# An antibody Fv against an Ig-like domain of human IGSF10

The surface covered by this binder is a stretch of β-strands and adjoining loops, mixing aromatic, aliphatic, polar and charged side chains. It belongs to an Ig-like C2-type domain of human immunoglobulin superfamily member 10.

Target sequence: PPVILEQRRQVIVGTWGESLKLPCTAKGTPQPSVYWVLSDGTEVKPLQFTNSKLFLFSNGTLYIRNLASSDRGTYECIATSSTGSERRVVMLT

Starting Fv: VH: EVKLVESGGGLVQPGGSLRLACATSGFTISDYIMSWVRQPPGKALEWLGFILRLEDEVTTEYSASVKGRFTISRDNSQSSLYLQMNTLRAEDSATYYCARSLRKNDHNFAYWGQGTLVTVSA VL: DIVMTQSPSSLAVSAGEKVTMNCKSSQSLFFKYDKKNFLAWYQQKPGQSPKLLIYWASTRHSGVPDRFTGSGSGTDFALTISSVQAEDLAVYYCKQSYGEQTFGGGTKLEIK

The predicted pose of the binder on its target:
Amino acid sequence: PPVILEQRRQVIVGTWGESLKLPCTAKGTPQPSVYWVLSDGTEVKPLQFTNSKLFLFSNGTLYIRNLASSDRGTYECIATSSTGSERRVVMLT
Amino acid sequence: EVKLVESGGGLVQPGGSLRLACATSGFTISDYIMSWVRQPPGKALEWLGFILRLEDEVTTEYSASVKGRFTISRDNSQSSLYLQMNTLRAEDSATYYCARSLRKNDHNFAYWGQGTLVTVSA
Amino acid sequence: DIVMTQSPSSLAVSAGEKVTMNCKSSQSLFFKYDKKNFLAWYQQKPGQSPKLLIYWASTRHSGVPDRFTGSGSGTDFALTISSVQAEDLAVYYCKQSYGEQTFGGGTKLEIK
Repeated sequence: PPVILEQRRQVIVGTWGESLKLPCTAKGTPQPSVYWVLSDGTEVKPLQFTNSKLFLFSNGTLYIRNLASSDRGTYECIATSSTGSERRVVMLT
Repeated sequence: EVKLVESGGGLVQPGGSLRLACATSGFTISDYIMSWVRQPPGKALEWLGFILRLEDEVTTEYSASVKGRFTISRDNSQSSLYLQMNTLRAEDSATYYCARSLRKNDHNFAYWGQGTLVTVSA
Repeated sequence: DIVMTQSPSSLAVSAGEKVTMNCKSSQSLFFKYDKKNFLAWYQQKPGQSPKLLIYWASTRHSGVPDRFTGSGSGTDFALTISSVQAEDLAVYYCKQSYGEQTFGGGTKLEIK
């Protein structure tokens, strides 16, 4: 089953106006796919280009630009393969 | 005014290397997402990769077709974007364009250079 | 990869006629977080670089004539030219930026 190298549950305190990287490094055989579920339930896949706020790199890192109070909430990284799934939960305050 | 000019194209043998340049003016190159796009003669456009604007970090991403063979870089002091192409193949023959995003943080290609032709032929 | 399918591959119309060309994606391009469809249209006249016409499916880029209208959402999009002019002779490409960017195969517009 997939393994995520980062902490399974983490609280991160963001600073208004700064950018934030949320890594999600998934390992496994077969190589797992990674996606994120944003605070509003939206699913984001790698290389999904957004115009202003969010970018998900092919290595599983979610990049959030220009943090605002509206970005608060729970973000989930989900790594899946034929052998199972694993998740990482980040609470942004 | 925003201006992009590609150079460095030419004839190269398979397995060879070539370095393309994109000279820019009218904006600060590190503030925008910059991309390379190619077009084989008579064929559709193909996105190759980008270099992301990050205040403290440079990040690049590549299409699967060129990953591992092509490298995008930027020289902020010369306002220039580069494409290093290694292990060239016949299917890499195309006109190569550099493009700048419309906004600092999107992927709508509002500004294009005139293109530079690369021909890979034995 | 998200596959972009354009139709027709070519068409010819008389000046002044209305033309609609279509672009279909293999998955939805609507990004709920941004509330936008990540679809753009480019015009490439013979011997020239591409030019951005429409972004976010329906927003005209600065300087693009009113006769060009983008429409559609999700997986089905269209570019309409309400009164075609001779200068509109070009190949038109749609492009998605929802995932790894991909272009359609193009629609070639000819003026009779």

All structures and outcomes here were computed, not measured, with each substitution judged by its predicted effect on the interface. Numbering is sequential along each chain. Binder residues are marked VH or VL, and unmarked residues belong to the target. Each round was built on the best design so far and compared with it, beginning with a starting Fv that the model could not place confidently.

## Round 1: VL K32Q+Y33V+D34Y

The modelled interaction got weaker when these neighbouring CDR-L1 residues changed together. The set removed a positive and a negative charge and moved the tyrosine along the loop. Neither design had a reliable pose, so contacts could not explain the result, and the starting Fv was kept.

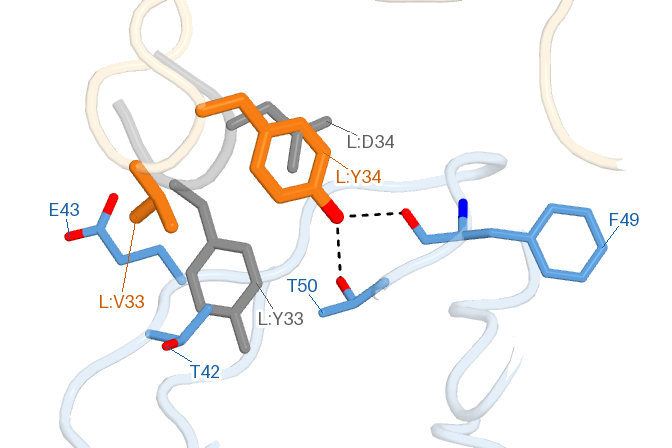
VL Y33V and D34Y near target T42, E43, F49 and T50, with old side chains gray, new ones orange and target residues blue. In every panel, a dashed line is a polar contact in that particular model; a bond that most other predictions lack is treated as absent in the text.

## Round 2: VH E57M

Methionine at this CDR-H2 position made the modelled interaction stronger. The Fv now took up a confident pose, with VH M57 packed against target F57. A flexible, nonpolar side chain probably suits that aromatic ring better than a carboxylate, which is costly to shield from water. This became the best design so far.

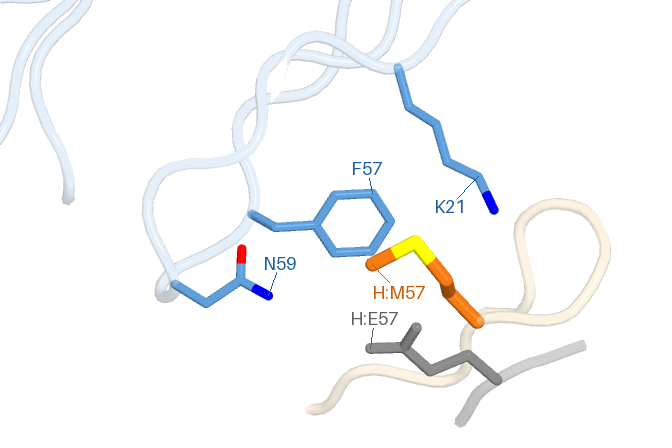
VH E57M with target K21, F57 and N59.

## Round 3: VL Y98F

This CDR-L3 substitution weakened the modelled interaction and was dropped. The tyrosine had only grazed target Q48 and F49, yet removing its hydroxyl left the pose uncertain. Such light contact did not account for the loss.

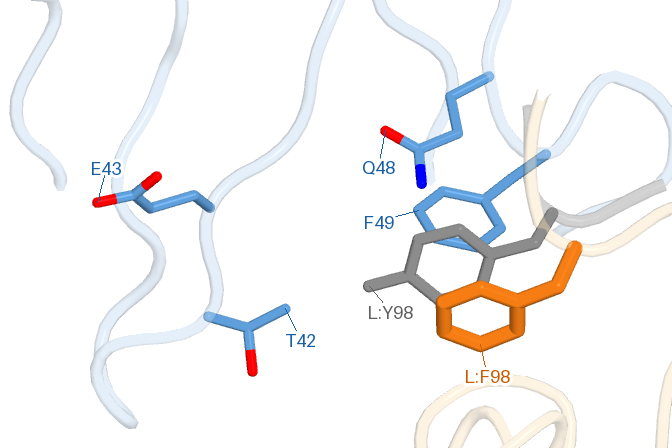
VL Y98F with target T42, E43, Q48 and F49.

## Round 4: VH E55D

With the shorter acid in CDR-H2, the modelled interaction stayed about the same. VH D55 kept the hydrogen bonds to target S19 and Y63, lost the packing on Y63, and traded a salt bridge with K21 for one with R65.

The pose shifted too. VH E61 and VL E100 reached target L47, while VH N105 left R65 and VL Y33 lost its hydrogen bond to Y75. Gains and losses apparently balanced, and the round 2 design stayed in place.

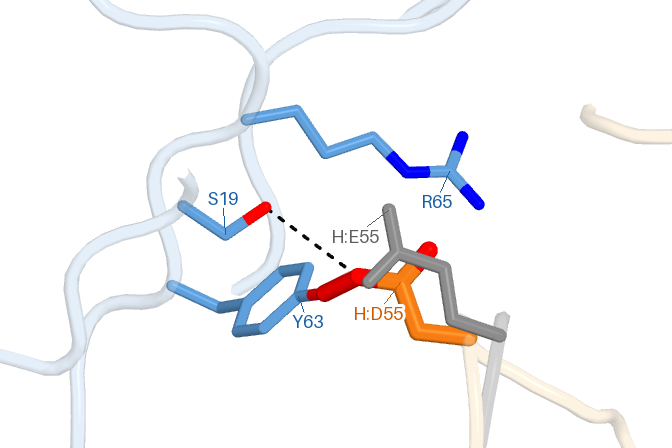
VH E55D with target S19, Y63 and R65.

## Round 5: VH L52A+D106L + VL Y33V

Together, these substitutions gave a weaker modelled interaction and were discarded. In CDR-H2, VH L52 had rested on target F55, while VH D106 in CDR-H3 only brushed N51. VL Y33 had packed against L38, K53, L54, D71 and Y75, hydrogen-bonding to the last two and, through its backbone, to D40.

The variant had no dependable pose. Alanine and valine offer less reach than the residues they replaced, but no single change could be blamed.

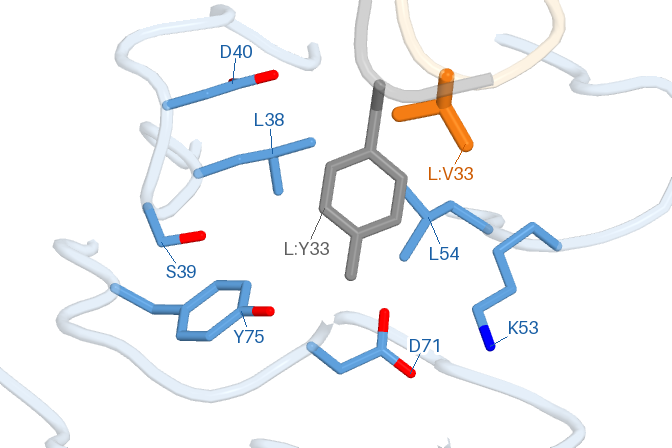
VL Y33V with target L38, D40, K53, L54, D71 and Y75.

## Round 6: VL Y33V+D34Q+S97T

The modelled interaction was weaker with this set, and it was not kept. Besides removing the VL Y33 ring, it altered VL D34, which had hydrogen-bonded to target S52, and VL S97 in CDR-L3, which had hydrogen-bonded to N51. Glutamine and threonine can form such bonds, but their different shapes may have fitted this loop less well. With the pose unresolved, the effects could not be separated.

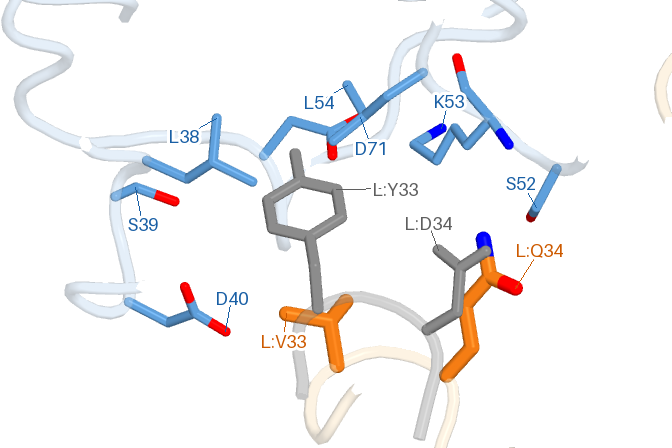
VL Y33V and D34Q with target L38, D40, S52, K53, L54 and D71.

## Round 7: VL Y33R

Arginine alone at this CDR-L1 position weakened the modelled interaction, so tyrosine stayed. Although the tyrosine had contacted the acidic target residues D40 and D71, the variant found no confident pose. A positive charge was evidently not enough, in this setting, to replace the ring's packing and hydrogen bonds.

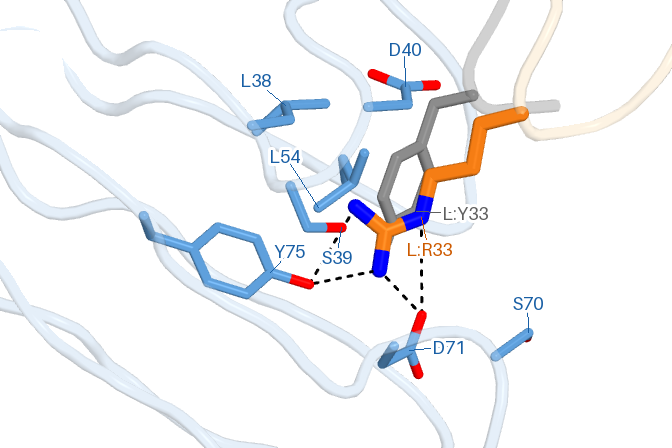
VL Y33R with target L38, D40, L54, D71 and Y75.

## Round 8: VH D56N

Swapping this CDR-H2 acid for its amide left the modelled interaction weaker. VH D56 had formed a salt bridge with target K21, and the asparagine variant could not be placed reliably. Because the two side chains are close in size, the lost charge was the likely cause. Aspartate was retained.

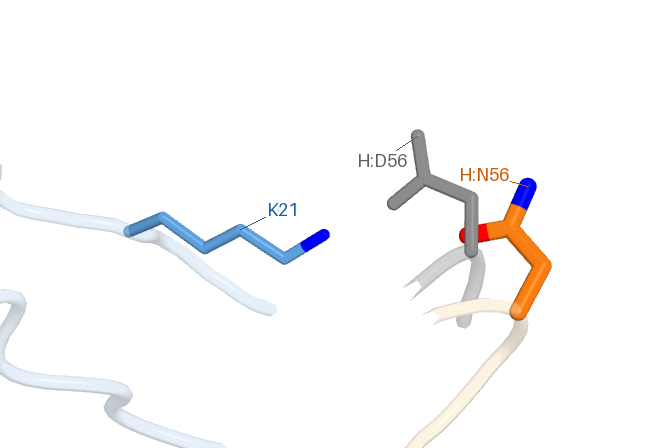
VH D56N with target K21.

## Round 9: VL F38W

The modelled interaction became much weaker with tryptophan here, and the substitution was dropped. VL F38 in CDR-L1 had lain against target N51 and S52. The larger ring may have crowded that loop or the binder's own CDRs, though no trustworthy pose remained to show this.

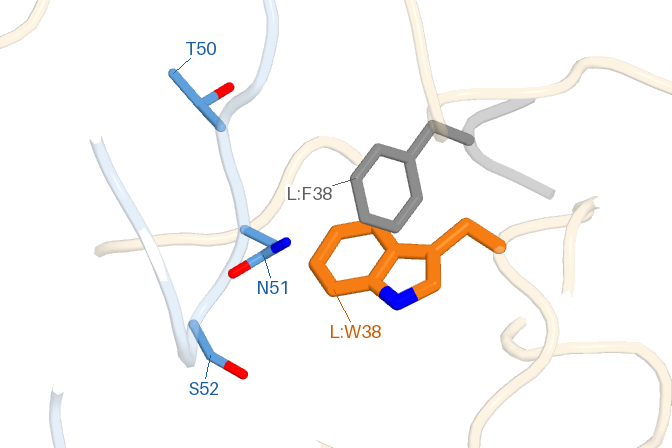
VL F38W with target T50, N51 and S52.

## Round 10: VH L52H

Histidine gave a weaker modelled interaction than leucine, which was kept. The packing of VH L52 on target F55 gave way to an uncertain pose. A flat, polar imidazole was probably a poor substitute for a branched hydrocarbon against this phenylalanine.

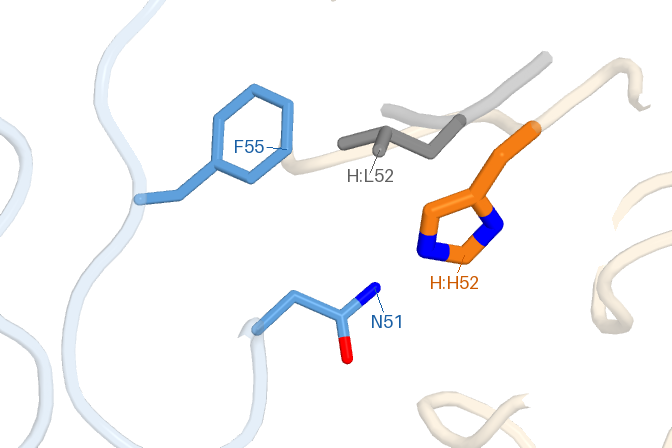
VH L52H with target N51 and F55.

## Round 11: VH F50L + VL F38V+Y98W

Changing these aromatic residues weakened the modelled interaction, leaving the best design so far unchanged. VH F50 in CDR-H2 had packed on target F55, VL F38 had met N51 and S52, and VL Y98 had lightly touched Q48 and F49. Two rings were lost and one enlarged, which may have spoiled the fit. The variant lacked a clear pose, and the individual effects were unknown.

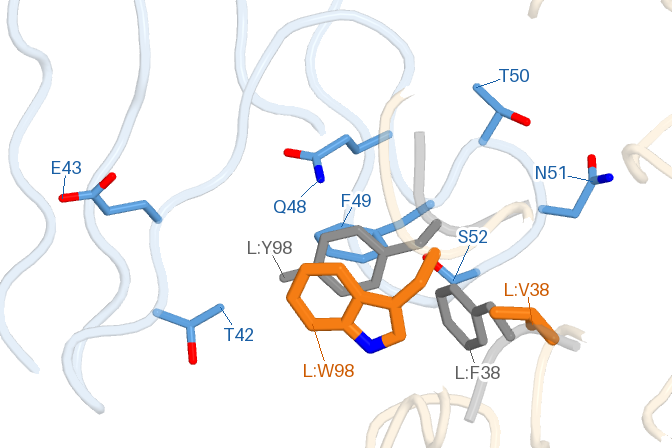
VL Y98W and F38V with target T42, E43, Q48, F49, N51 and S52.

## Round 12: VH L52D+L54I+T59N

A much weaker modelled interaction followed from this CDR-H2 set, which was rejected. All three original residues had packed on target F55, with VH L54 and T59 also covering F57 and VH L54 reaching Y63. No reliable pose survived. Placing a charge and an amide against this aromatic patch was a plausible cause, though the isoleucine's altered branching could also have contributed.

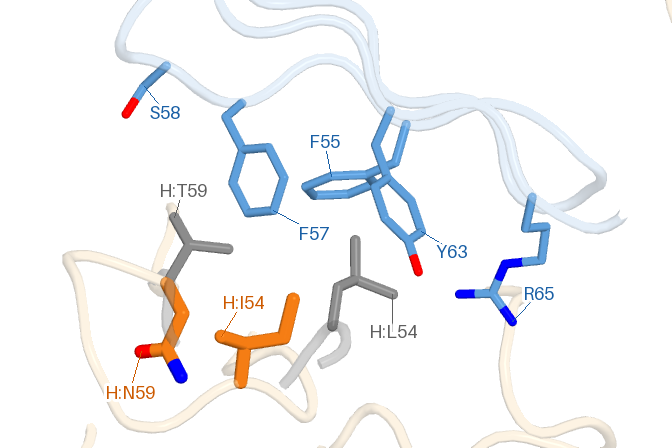
VH L54I and T59N with target F55, F57, S58, Y63 and R65.

## Round 13: VH E55D + VL F31V+Y33K

The modelled interaction got stronger with this combination, making it the best design so far. VL K33 gave up the tyrosine's contacts with target K53, L54, D71 and Y75. It formed a salt bridge with D40 and a backbone hydrogen bond to T42, and packed on L38, T42, T50 and N51. Nearby in CDR-L1, VL F31 had packed on L38, T42 and L54, whereas valine only skimmed T42, Q48 and T50. VH D55 kept the hydrogen bonds to S19 and Y63 but lost the K21 salt bridge.

The pose shifted, bringing VH I33, L52 and L54 onto target F49 and parting VL F38 and S97 from N51. Since VH E55D alone had been neutral, the VL pair probably mattered, perhaps by letting CDR-L1 settle differently. Neither VL substitution was tested alone.

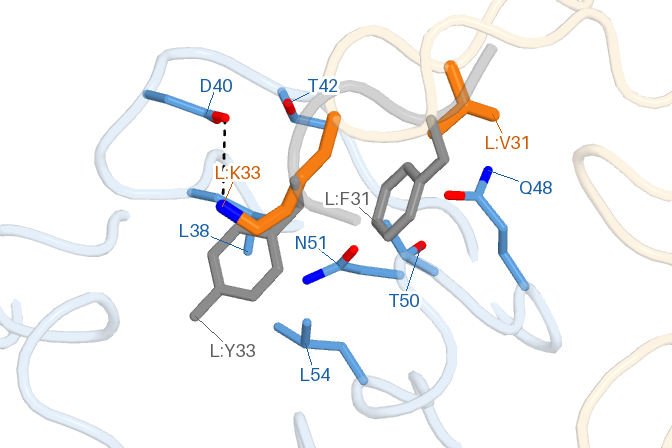
VL Y33K and F31V with target L38, D40, T42, Q48, T50, N51 and L54.

## Round 14: VH I33N

Asparagine in CDR-H1 strengthened the modelled interaction and was carried forward. Isoleucine had packed on target F49, which VH N33 hardly touched. Instead, VH H107 in CDR-H3 moved against that ring, while VH L54 left it, VH L52 left F55 and VH N105 left S52. The benefit may have come from making room for this repacking.

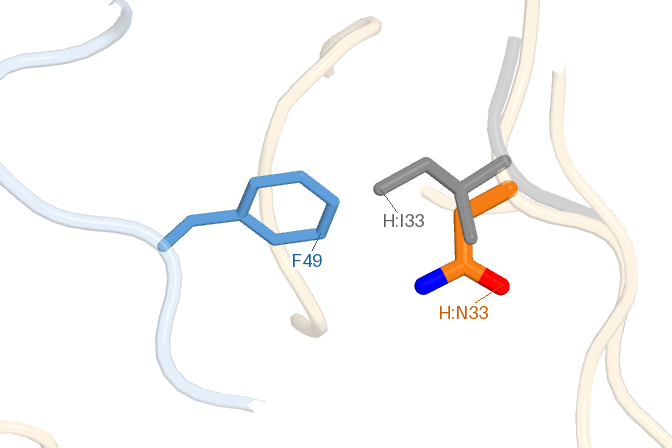
VH I33N with target F49.

## Round 15: VL Q101P

Proline in CDR-L3 made the modelled interaction stronger and was kept. Neither the old nor the new residue contacted the target consistently. Elsewhere, VH F50 gained packing on target F49, while VH L54 lost F55 and VL F38 lost Q48. Proline restricts the backbone and may have acted through loop shape, but the contacts did not settle the cause.

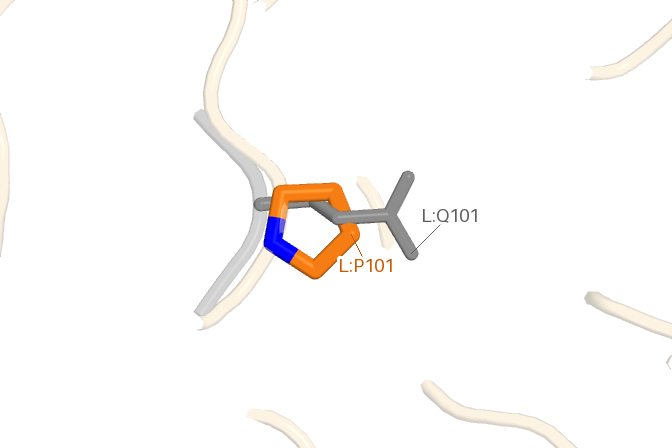
VL Q101P, with no target residue close enough to be drawn.

## The final design

The best design overall carried VH I33N+E55D+E57M and VL F31V+Y33K+Q101P. Its interface was confidently predicted, and its modelled interaction was far stronger than that of the starting Fv.

Final Fv: VH: EVKLVESGGGLVQPGGSLRLACATSGFTISDYNMSWVRQPPGKALEWLGFILRLDDMVTTEYSASVKGRFTISRDNSQSSLYLQMNTLRAEDSATYYCARSLRKNDHNFAYWGQGTLVTVSA VL: DIVMTQSPSSLAVSAGEKVTMNCKSSQSLFVKKDKKNFLAWYQQKPGQSPKLLIYWASTRHSGVPDRFTGSGSGTDFALTISSVQAEDLAVYYCKQSYGEPTFGGGTKLEIK

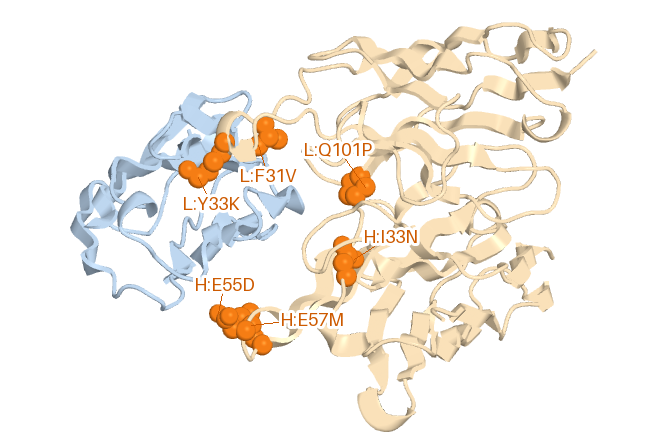
The whole final complex, with the target pale blue, the binder pale orange and side chains that differ from the start as orange spheres.

## What the target wants from a binder

The predictions favored largely nonpolar cover for the target's aromatic residues. In the final model, VH F50, L52, N105 and H107 surrounded F49, with VH F50 also on F55. VH L54, M57 and T59 covered F57, where methionine did better than glutamate. Beside this patch, VH W47, VH E61 and VL E100 packed on target L47.

Around those contacts, the predictions favored matched polar groups. Either acid at VH 55 could hydrogen-bond to target S19 and Y63, and VH 56 did better as aspartate than asparagine when paired with K21. VL K33 met target D40 and T42, although lysine was only tested alongside VL V31 and VH D55. VL Y98 ended with a hydrogen bond to the backbone of E43 and packing on K45. Asparagine at VH 33 and proline at VL 101 were preferred despite little or no direct contact.

On the round 2 design, the predictions disfavored VH L52H and D56N and VL Y33R, Y98F and especially F38W. A set that brought charged and polar residues to the aromatic patch also fared very poorly. These substitutions were not retested after the pose shifted, so they are cautions tied to that earlier arrangement.